The target was a bacterial DUF4325 domain-containing protein.

Target sequence: MQTINLKKFGTVLISRPEGLEAFRAIRPSLNTSQPVAVDFEGVLTVTSGWFDEFLTNLAEHFSGRVELLPTANASVRAVLPVLAVQRDDAAAGVLKRAMTVMNLPTLS

Starting binder sequence: SNFEEKLYEYEEDVMLLYRAGRRHRDTPFGKLILKVAKNIVDAIPDEEIKEFFKELFEYYDSLQ

Backbone model:
């Protein structure tokens, strides 16, 4: 399983356009014949717009075969439940599995 | 203008969390979301945008 270390894009991950650019930068190197993991290690801050854009594109590219590695990072743990609200795209299952693993609440 | 374009971009990143934290503010997790939203504002490199959201949060925090 290939792993994407988000720290490679910076320690402060802000803005939706930057999230799209990050995905586009690595897309040519991704192998969709196997699932991908996302690693938050070393990231200080991630925002909802950056991560929503990055994850939406990644999950679509991998048909939902994305696993978010557990983290104690407060911004990640706040962002995931907020992004999971009322969605039905390829990222929906990714977020739900990650929230279960990280023991995060479902918001309504 | 450039300020308005940047503001629009950051507004999504900041306000989605802030509104969710306000909605759930009576819970420990809602309080965590609010703290994270404020930390994100502090991490914004553009000082004019950062000050805008700090003032906005101070205003809404002064309400109930």
């Amino acid at each position: 399983m290939q792993t994407i270390n988000l720290k490679k894009f910076g320690t402060v991950l802000i803005s939706r356009p930057e999230g799209l650019e990050a995905f586009r930068a690595i897309r040519p190197s991704l192998n969709t014949s196997q699932p991908v993991a996302v690693d938050f290690e070393g990231v200080l801050t991630v925002t909802s717009g950056w991560f929503d854009e990055f994850l939406t594109n990644l999950a679509e590219h991998f048909s939902g075969r994305v696993e978010l590695l557990p983290t104690a990072n407060a911004s990640v743990r706040a962002v995931l439940p907020v992004l999971a609200v009322q969605r039905d795209d390829a990222a929906a299952g990714v977020l739900k599995r990650a929230m279960t693993v990280m023991n995060l609440p479902t918001l309504s | 203008s450039n300020f308005e374009e940047k503001l629009y971009e950051y507004e999504e990143d900041v306000m989605l969390l802030y509104r969710a934290g306000r909605r759930h503010r009576d819970t420990p997790f809602g309080k965590l979301i609010l703290k994270v939203a404020k930390n994100i504002v502090d991490a914004i490199p553009d000082e004019e945008i950062k000050e805008f959201f700090k003032e906005l949060f101070e205003y809404y925090d002064s309400l109930q």

Every structure and binding outcome described here was predicted computationally, and none was measured.

The first variant changed binder Phe29 to Leu and Val36 to Phe. Phe29 had rested against target Arg77, Pro81, Pro105 and Leu107, and Val36 against target Ala74, Ser75 and Ala78. Predicted binding moved sharply downward from the starting design, which remained the running best. Leu29 no longer reached Arg77, while Phe36 left Ala74 for target Thr45 and Val79. Binder Tyr10 lost target Ile14, and binder Asp13 lost its hydrogen bond to the target Ser15 backbone. The bulky ring at 36 may have displaced the binder, although neither replacement was tested alone.

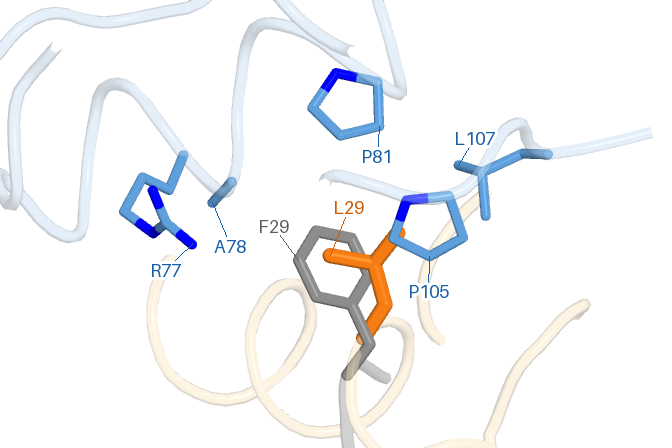
Phe29 to Leu near target Arg77, Pro81, Pro105 and Leu107, with the old side chain gray, the new one orange and target residues blue. Each close-up shows one of several predicted models, with close polar atoms joined by dashes; the text counts only contacts that most of the models share.

The next variant combined Leu17 to Val in the binder's first helix with Ile33 to Asp in its second. Leu17 had contacted target Val79 and Val82, and Ile33 had grazed target Ala78, Val82 and Leu107. Following these replacements, the binder was predicted to bind far more weakly. It could not be placed reliably on the target. Shortening one hydrophobic side chain and charging another probably both suited this nonpolar surface poorly.

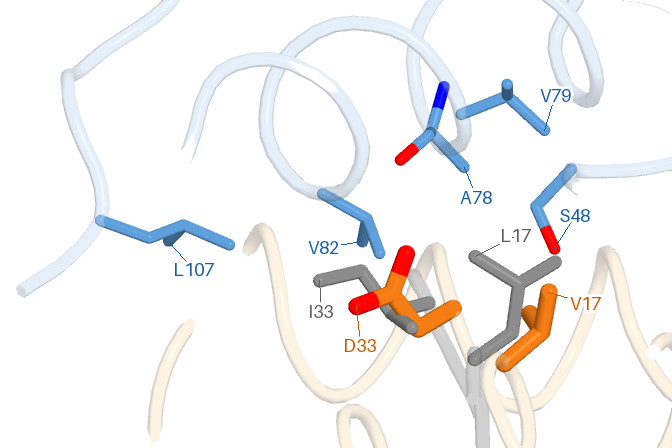
Leu17 to Val and Ile33 to Asp near target Ala78, Val79, Val82 and Leu107.

Binder Glu9 to Asp was then paired with Leu17 to Asn. Glu9 had hydrogen-bonded to target Ser15 and lain against it and Pro17, while Leu17 had covered target Val79 and Val82. When the pair was introduced into the running best, modelled binding declined steeply. No dependable binding arrangement emerged. A polar amide facing two valines was a plausible cause, since it would shed water without finding hydrogen-bond partners.

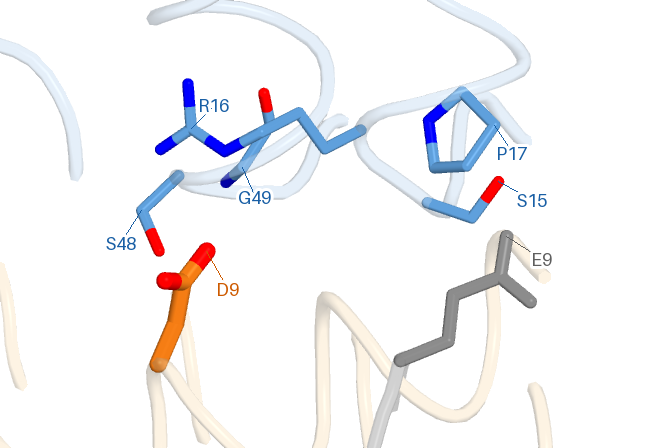
Glu9 to Asp near target Ser15, Arg16 and Pro17, with the variant laid onto the earlier design's pose.

Another variant changed binder Glu12 to Arg and Val36 to Thr. Glu12 had formed a salt bridge with target Arg16, though it also lay near the like-charged target Asp52. Val36 had met target Ala74, Ser75 and Ala78. The predicted binding outlook was strongly negative, and the binder's position became uncertain. Arg12 could have repelled Arg16, and Thr36 brought a hydroxyl to a largely nonpolar site, so either might have contributed.

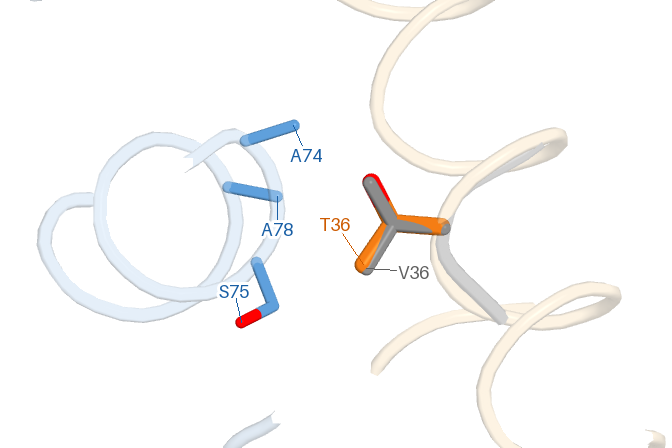
Val36 to Thr near target Ala74, Ser75 and Ala78.

Binder Glu9 to Asp was next examined alone, again altering the residue beside target Ser15 and Pro17. The variant was predicted to roughly preserve affinity, and the running best was unchanged. The shorter Asp9 only brushed those residues and lacked the hydrogen bond. That bond therefore appeared to be worth little, which pointed to Leu17 to Asn as the main liability in the earlier pair.

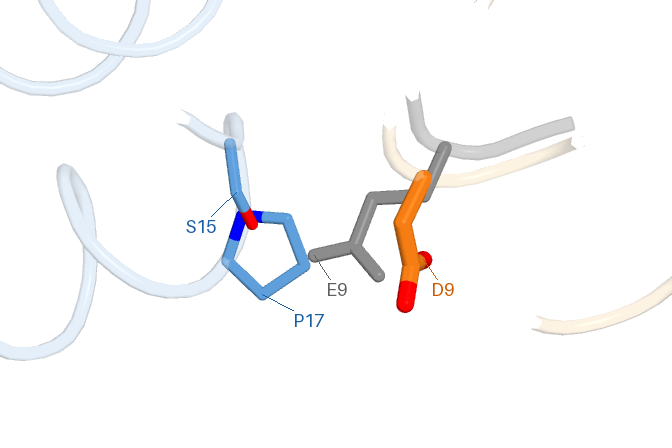
Glu9 to Asp near target Ser15 and Pro17.

Binder His24 to Phe was combined with Ile44 to Ala. His24 had leaned on target Leu107, whereas Ile44, in a loop, had made no lasting contact with the target. The direction of predicted binding was steeply downward. Phe24 still met Leu107, Ala44 stayed clear of the target, and binder Asp13 gained a backbone hydrogen bond to target Ser48. These contacts did not explain the decline.

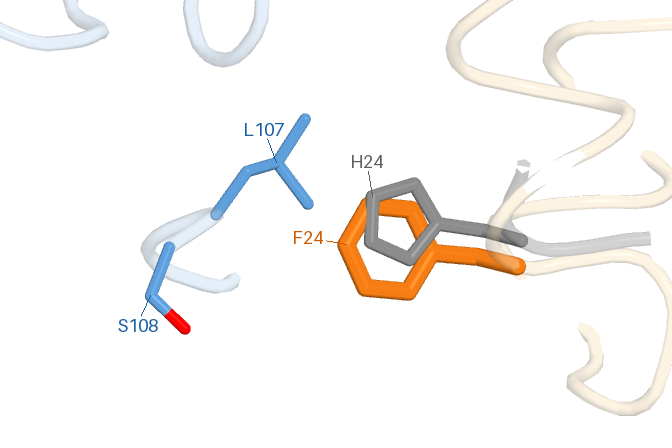
His24 to Phe near target Leu107 and Ser108.

The following variant carried Val36 to Ile and Ala43 to Gly, both in the binder's second helix. Val36 had sat against target Ala74, Ser75 and Ala78, and Ala43 had skimmed target Val12 and Ile14. With these replacements, the binder was expected to bind much more weakly. Ile36 kept the same partners, while Gly43 drew away from the target. Glycine may have loosened the helix, or the extra methyl group at 36 may have crowded a close fit.

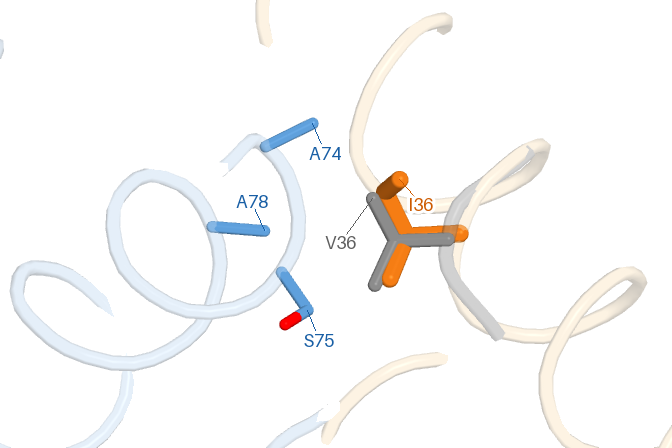
Val36 to Ile near target Ala74, Ser75 and Ala78.

Binder Glu12 to Leu was tested with Arg23 to Gln. Glu12 had been the salt-bridge partner of target Arg16, and Arg23 had only marginally reached target Ser108. When both were introduced, computed binding fell substantially. Leu12 did not engage the target, and Gln23 remained peripheral. Binder Asp13 gained contacts with target Ser48 and Gly49, as did binder Ile33 with target Ala78. Loss of the salt bridge was the likeliest explanation, consistent with the variant carrying Arg12, although neither isolated it.

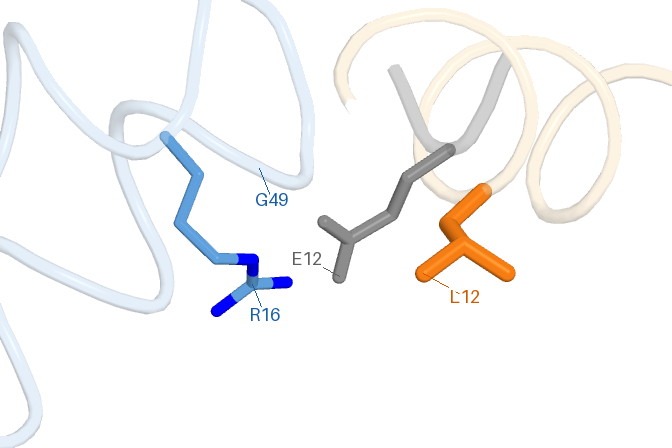
Glu12 to Leu near target Arg16 and Gly49.

A further variant changed binder Leu17 to His and Ile40 to Phe. Leu17 had lain against target Val79 and Val82, and Ile40 against target Thr47. The outlook for binding was strongly negative in the prediction. His17 hydrogen-bonded to target Ser48 and kept Val82 but lost Val79, while Phe40 spread onto target Val46 and Ser75. Binder Asp13 exchanged its bond to the target Ser15 backbone for one to Ser48. The new contacts apparently did not compensate for poorer hydrophobic cover and a disturbed Asp13.

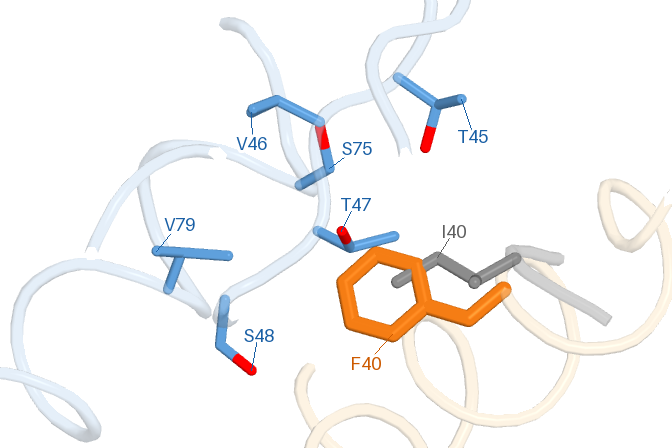
Ile40 to Phe near target Val46, Thr47, Ser48 and Ser75.

Ile40 to Phe was also paired with Glu9 to Ala, replacing the binder residues that had contacted target Thr47 and target Ser15 and Pro17, respectively. This variant was predicted to lower affinity. Ala9 no longer reached the target, and Phe40 contacted only Thr47. Because shortening Glu9 to Asp had been tolerated, the ring at 40 was the stronger suspect, but a cost from Ala9 could not be excluded.

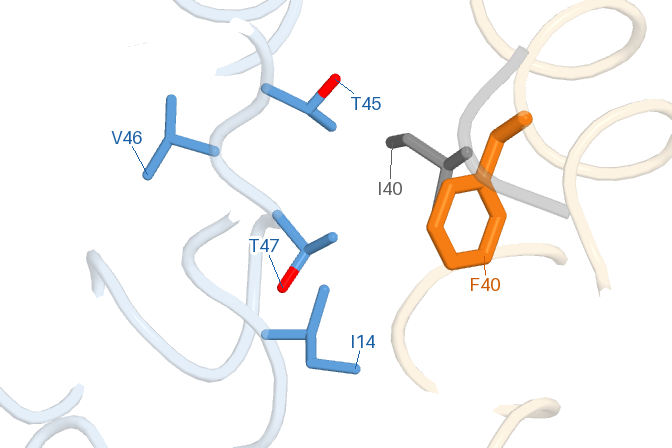
Ile40 to Phe near target Ile14, Thr45, Val46 and Thr47.

Binder Ile33 to Phe was introduced alone, at a position in light contact with target Ala78, Val82 and Leu107. Predicted binding shifted far downward, and no trustworthy placement of the binder was found. Since phenylalanine is also hydrophobic, size or shape was the probable problem, either against the target or within the binder's own fold.

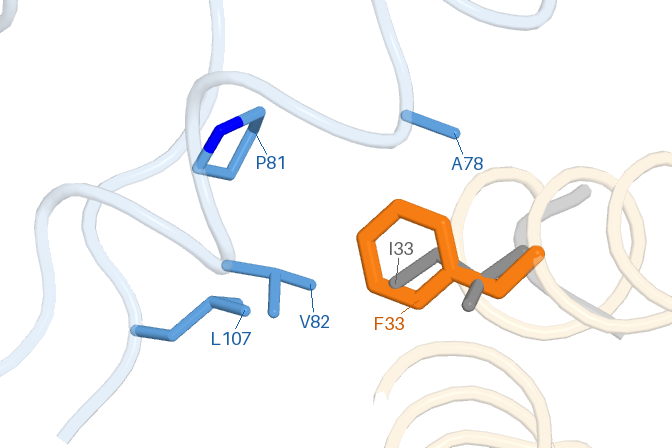
Ile33 to Phe near target Ala78, Pro81, Val82 and Leu107.

The next variant combined binder Ala43 to Phe with Glu51 to Lys. Ala43 had just reached target Val12 and Ile14, and Glu51, in the third helix, had stood apart from the target. Following these replacements, the binder was predicted to bind more strongly, and both were carried into a new running best. Phe43 settled against target Val12 and Thr45, and binder Ile33 closed on target Ala78. Lys51 remained outside the interface. The ring probably covered surface that alanine had left exposed, though an indirect effect of the charge reversal was possible.

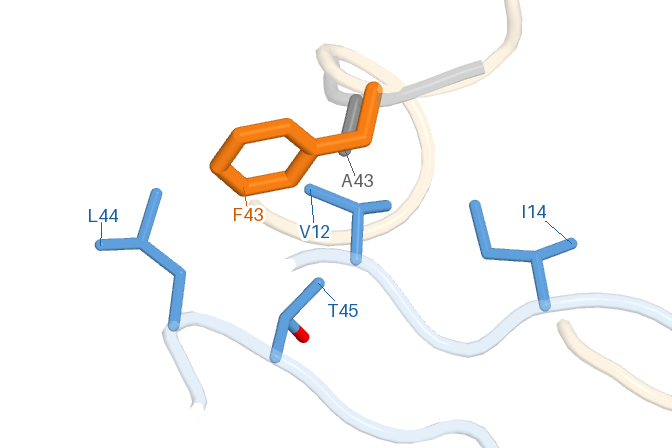
Ala43 to Phe near target Val12, Ile14, Leu44 and Thr45.

Binder Phe29 to Met and Ile40 to Thr followed. Phe29 had spanned target Arg77, Pro81, Pro105 and Leu107, and Ile40 had rested on target Thr47. When the pair was introduced, modelled binding improved, and this variant became the running best. Met29 retained Pro105, and Thr40 only grazed Thr47. Elsewhere, binder Glu12, His24 and Ile33 gained contact with target Gly49, Ser108 and Val82, respectively. Less bulky side chains may have let the helices seat more closely, but the credit could not be divided between the replacements.

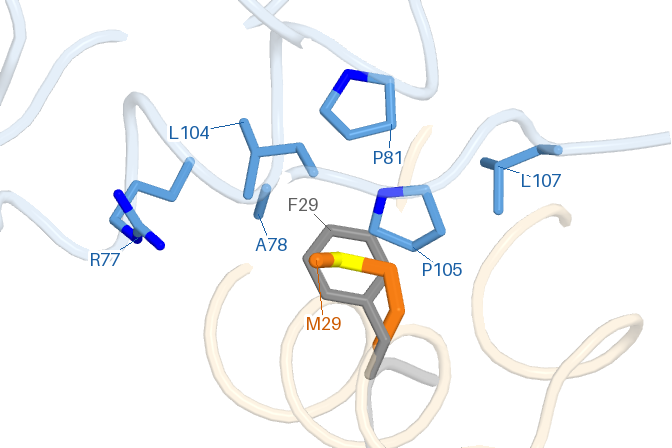
Phe29 to Met near target Arg77, Pro81, Pro105 and Leu107.

Binder Glu9 to Leu was then made alone. In the running best, Glu9 lay against target Ser15 without a hydrogen bond. The predicted binding outlook was positive, and the replacement was kept in a new running best. Leu9 contacted both Ser15 and target Pro17. A nonpolar side chain probably suited the proline ring better than a carboxylate did, in keeping with the small value of the original hydrogen bond.

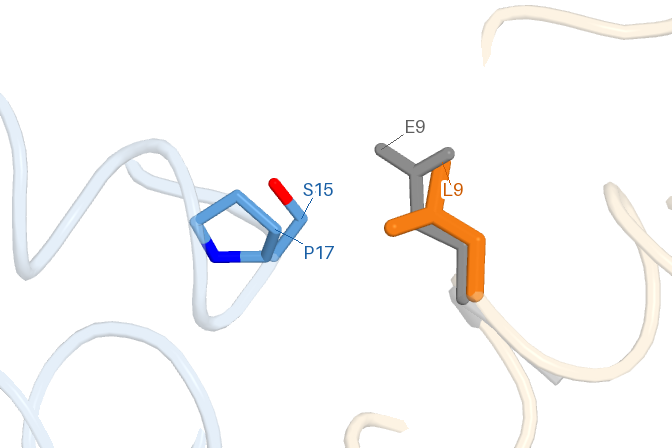
Glu9 to Leu near target Ser15 and Pro17.

Binder Asp13 to Asn was combined with Leu32 to Ile. Asp13 had hydrogen-bonded to target Thr47 and to the backbone of target Ser15, Gly49 and Trp50, while Leu32 had brushed target Ala74, Arg77 and Ala78. The variant was predicted to lower affinity and was not retained. Asn13 kept Thr47 and Gly49 and bonded to the target Ile14 backbone, but lost Ser15 and Trp50. Ile32 fell out of contact, and binder Glu12 lost target Ser48 and Gly49. A neutral amide probably matched this cluster of backbone NH groups less well than a carboxylate.

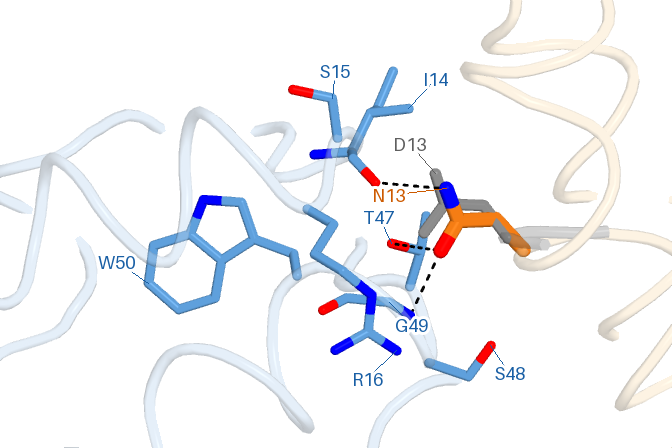
Asp13 to Asn near target Ile14, Ser15, Thr47, Gly49 and Trp50.

Asp13 to Asn was also tested with Leu32 to Gln, altering the same binder hydrogen-bond network and the same light contact with target Ala74, Arg77 and Ala78. Predicted binding again moved downward from the running best. Asn13 and Glu12 changed as before, and Gln32 did not engage the target. The similar result with chemically different residues at 32 implicated Asn13, although both variants also lacked Leu32.

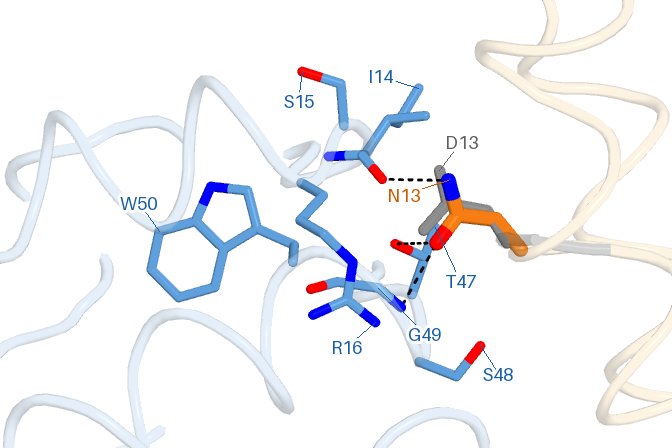
Asp13 to Asn near target Ser15, Thr47, Ser48, Gly49 and Trp50.

The best design overall carried Glu9 to Leu, Phe29 to Met, Ile40 to Thr, Ala43 to Phe and Glu51 to Lys. It was predicted to bind far better than the starting design, with a confidently modelled interface.

Final binder sequence: SNFEEKLYLYEEDVMLLYRAGRRHRDTPMGKLILKVAKNTVDFIPDEEIKKFFKELFEYYDSLQ

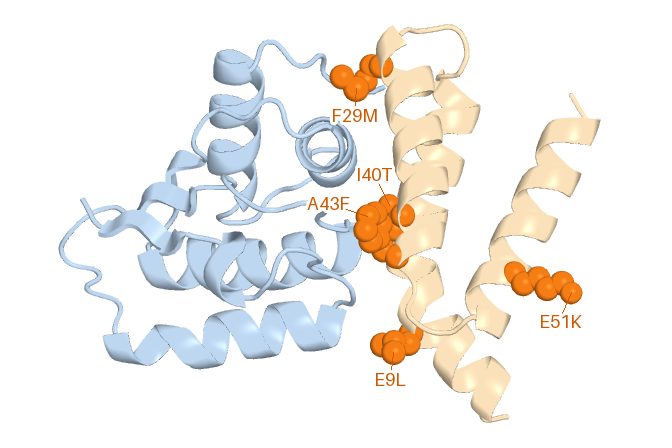
The final complex, with the target pale blue, the binder pale orange and side chains that differ from the start as orange spheres.

Taken together, the predictions favored a binder with an acidic anchor flanked by well-fitted hydrophobic side chains. Binder Asp13 bonded to target Thr47 and the backbone of Ser15, Gly49 and Trp50, while binder Glu12 paired with target Arg16. Aliphatic residues covered the target helix, with binder Leu16, Leu17 and Ala20 on Val82, Leu17 also on Val79, Ile33 on Ala78 and Val82, and Val36 on Ala74, Ser75 and Ala78. Around this core, the predictions favored binder Leu9 against target Ser15 and Pro17. They also supported, as parts of paired replacements, Phe43 against target Val12, Leu44 and Thr45, flexible Met29 against target Pro81 and Pro105, and a small Thr40. Binder Tyr10 on target Ile14 and binder His24 on target Leu107 and Ser108 completed the interface.

The clearest thing to avoid was an aromatic ring at binder position 33. On evidence from paired replacements, the predictions also disfavored removing the negative charge at 12 or 13, shorter or polar residues at 17, a charge at 33, larger or polar residues at 36, phenylalanine at 40 and glycine at 43.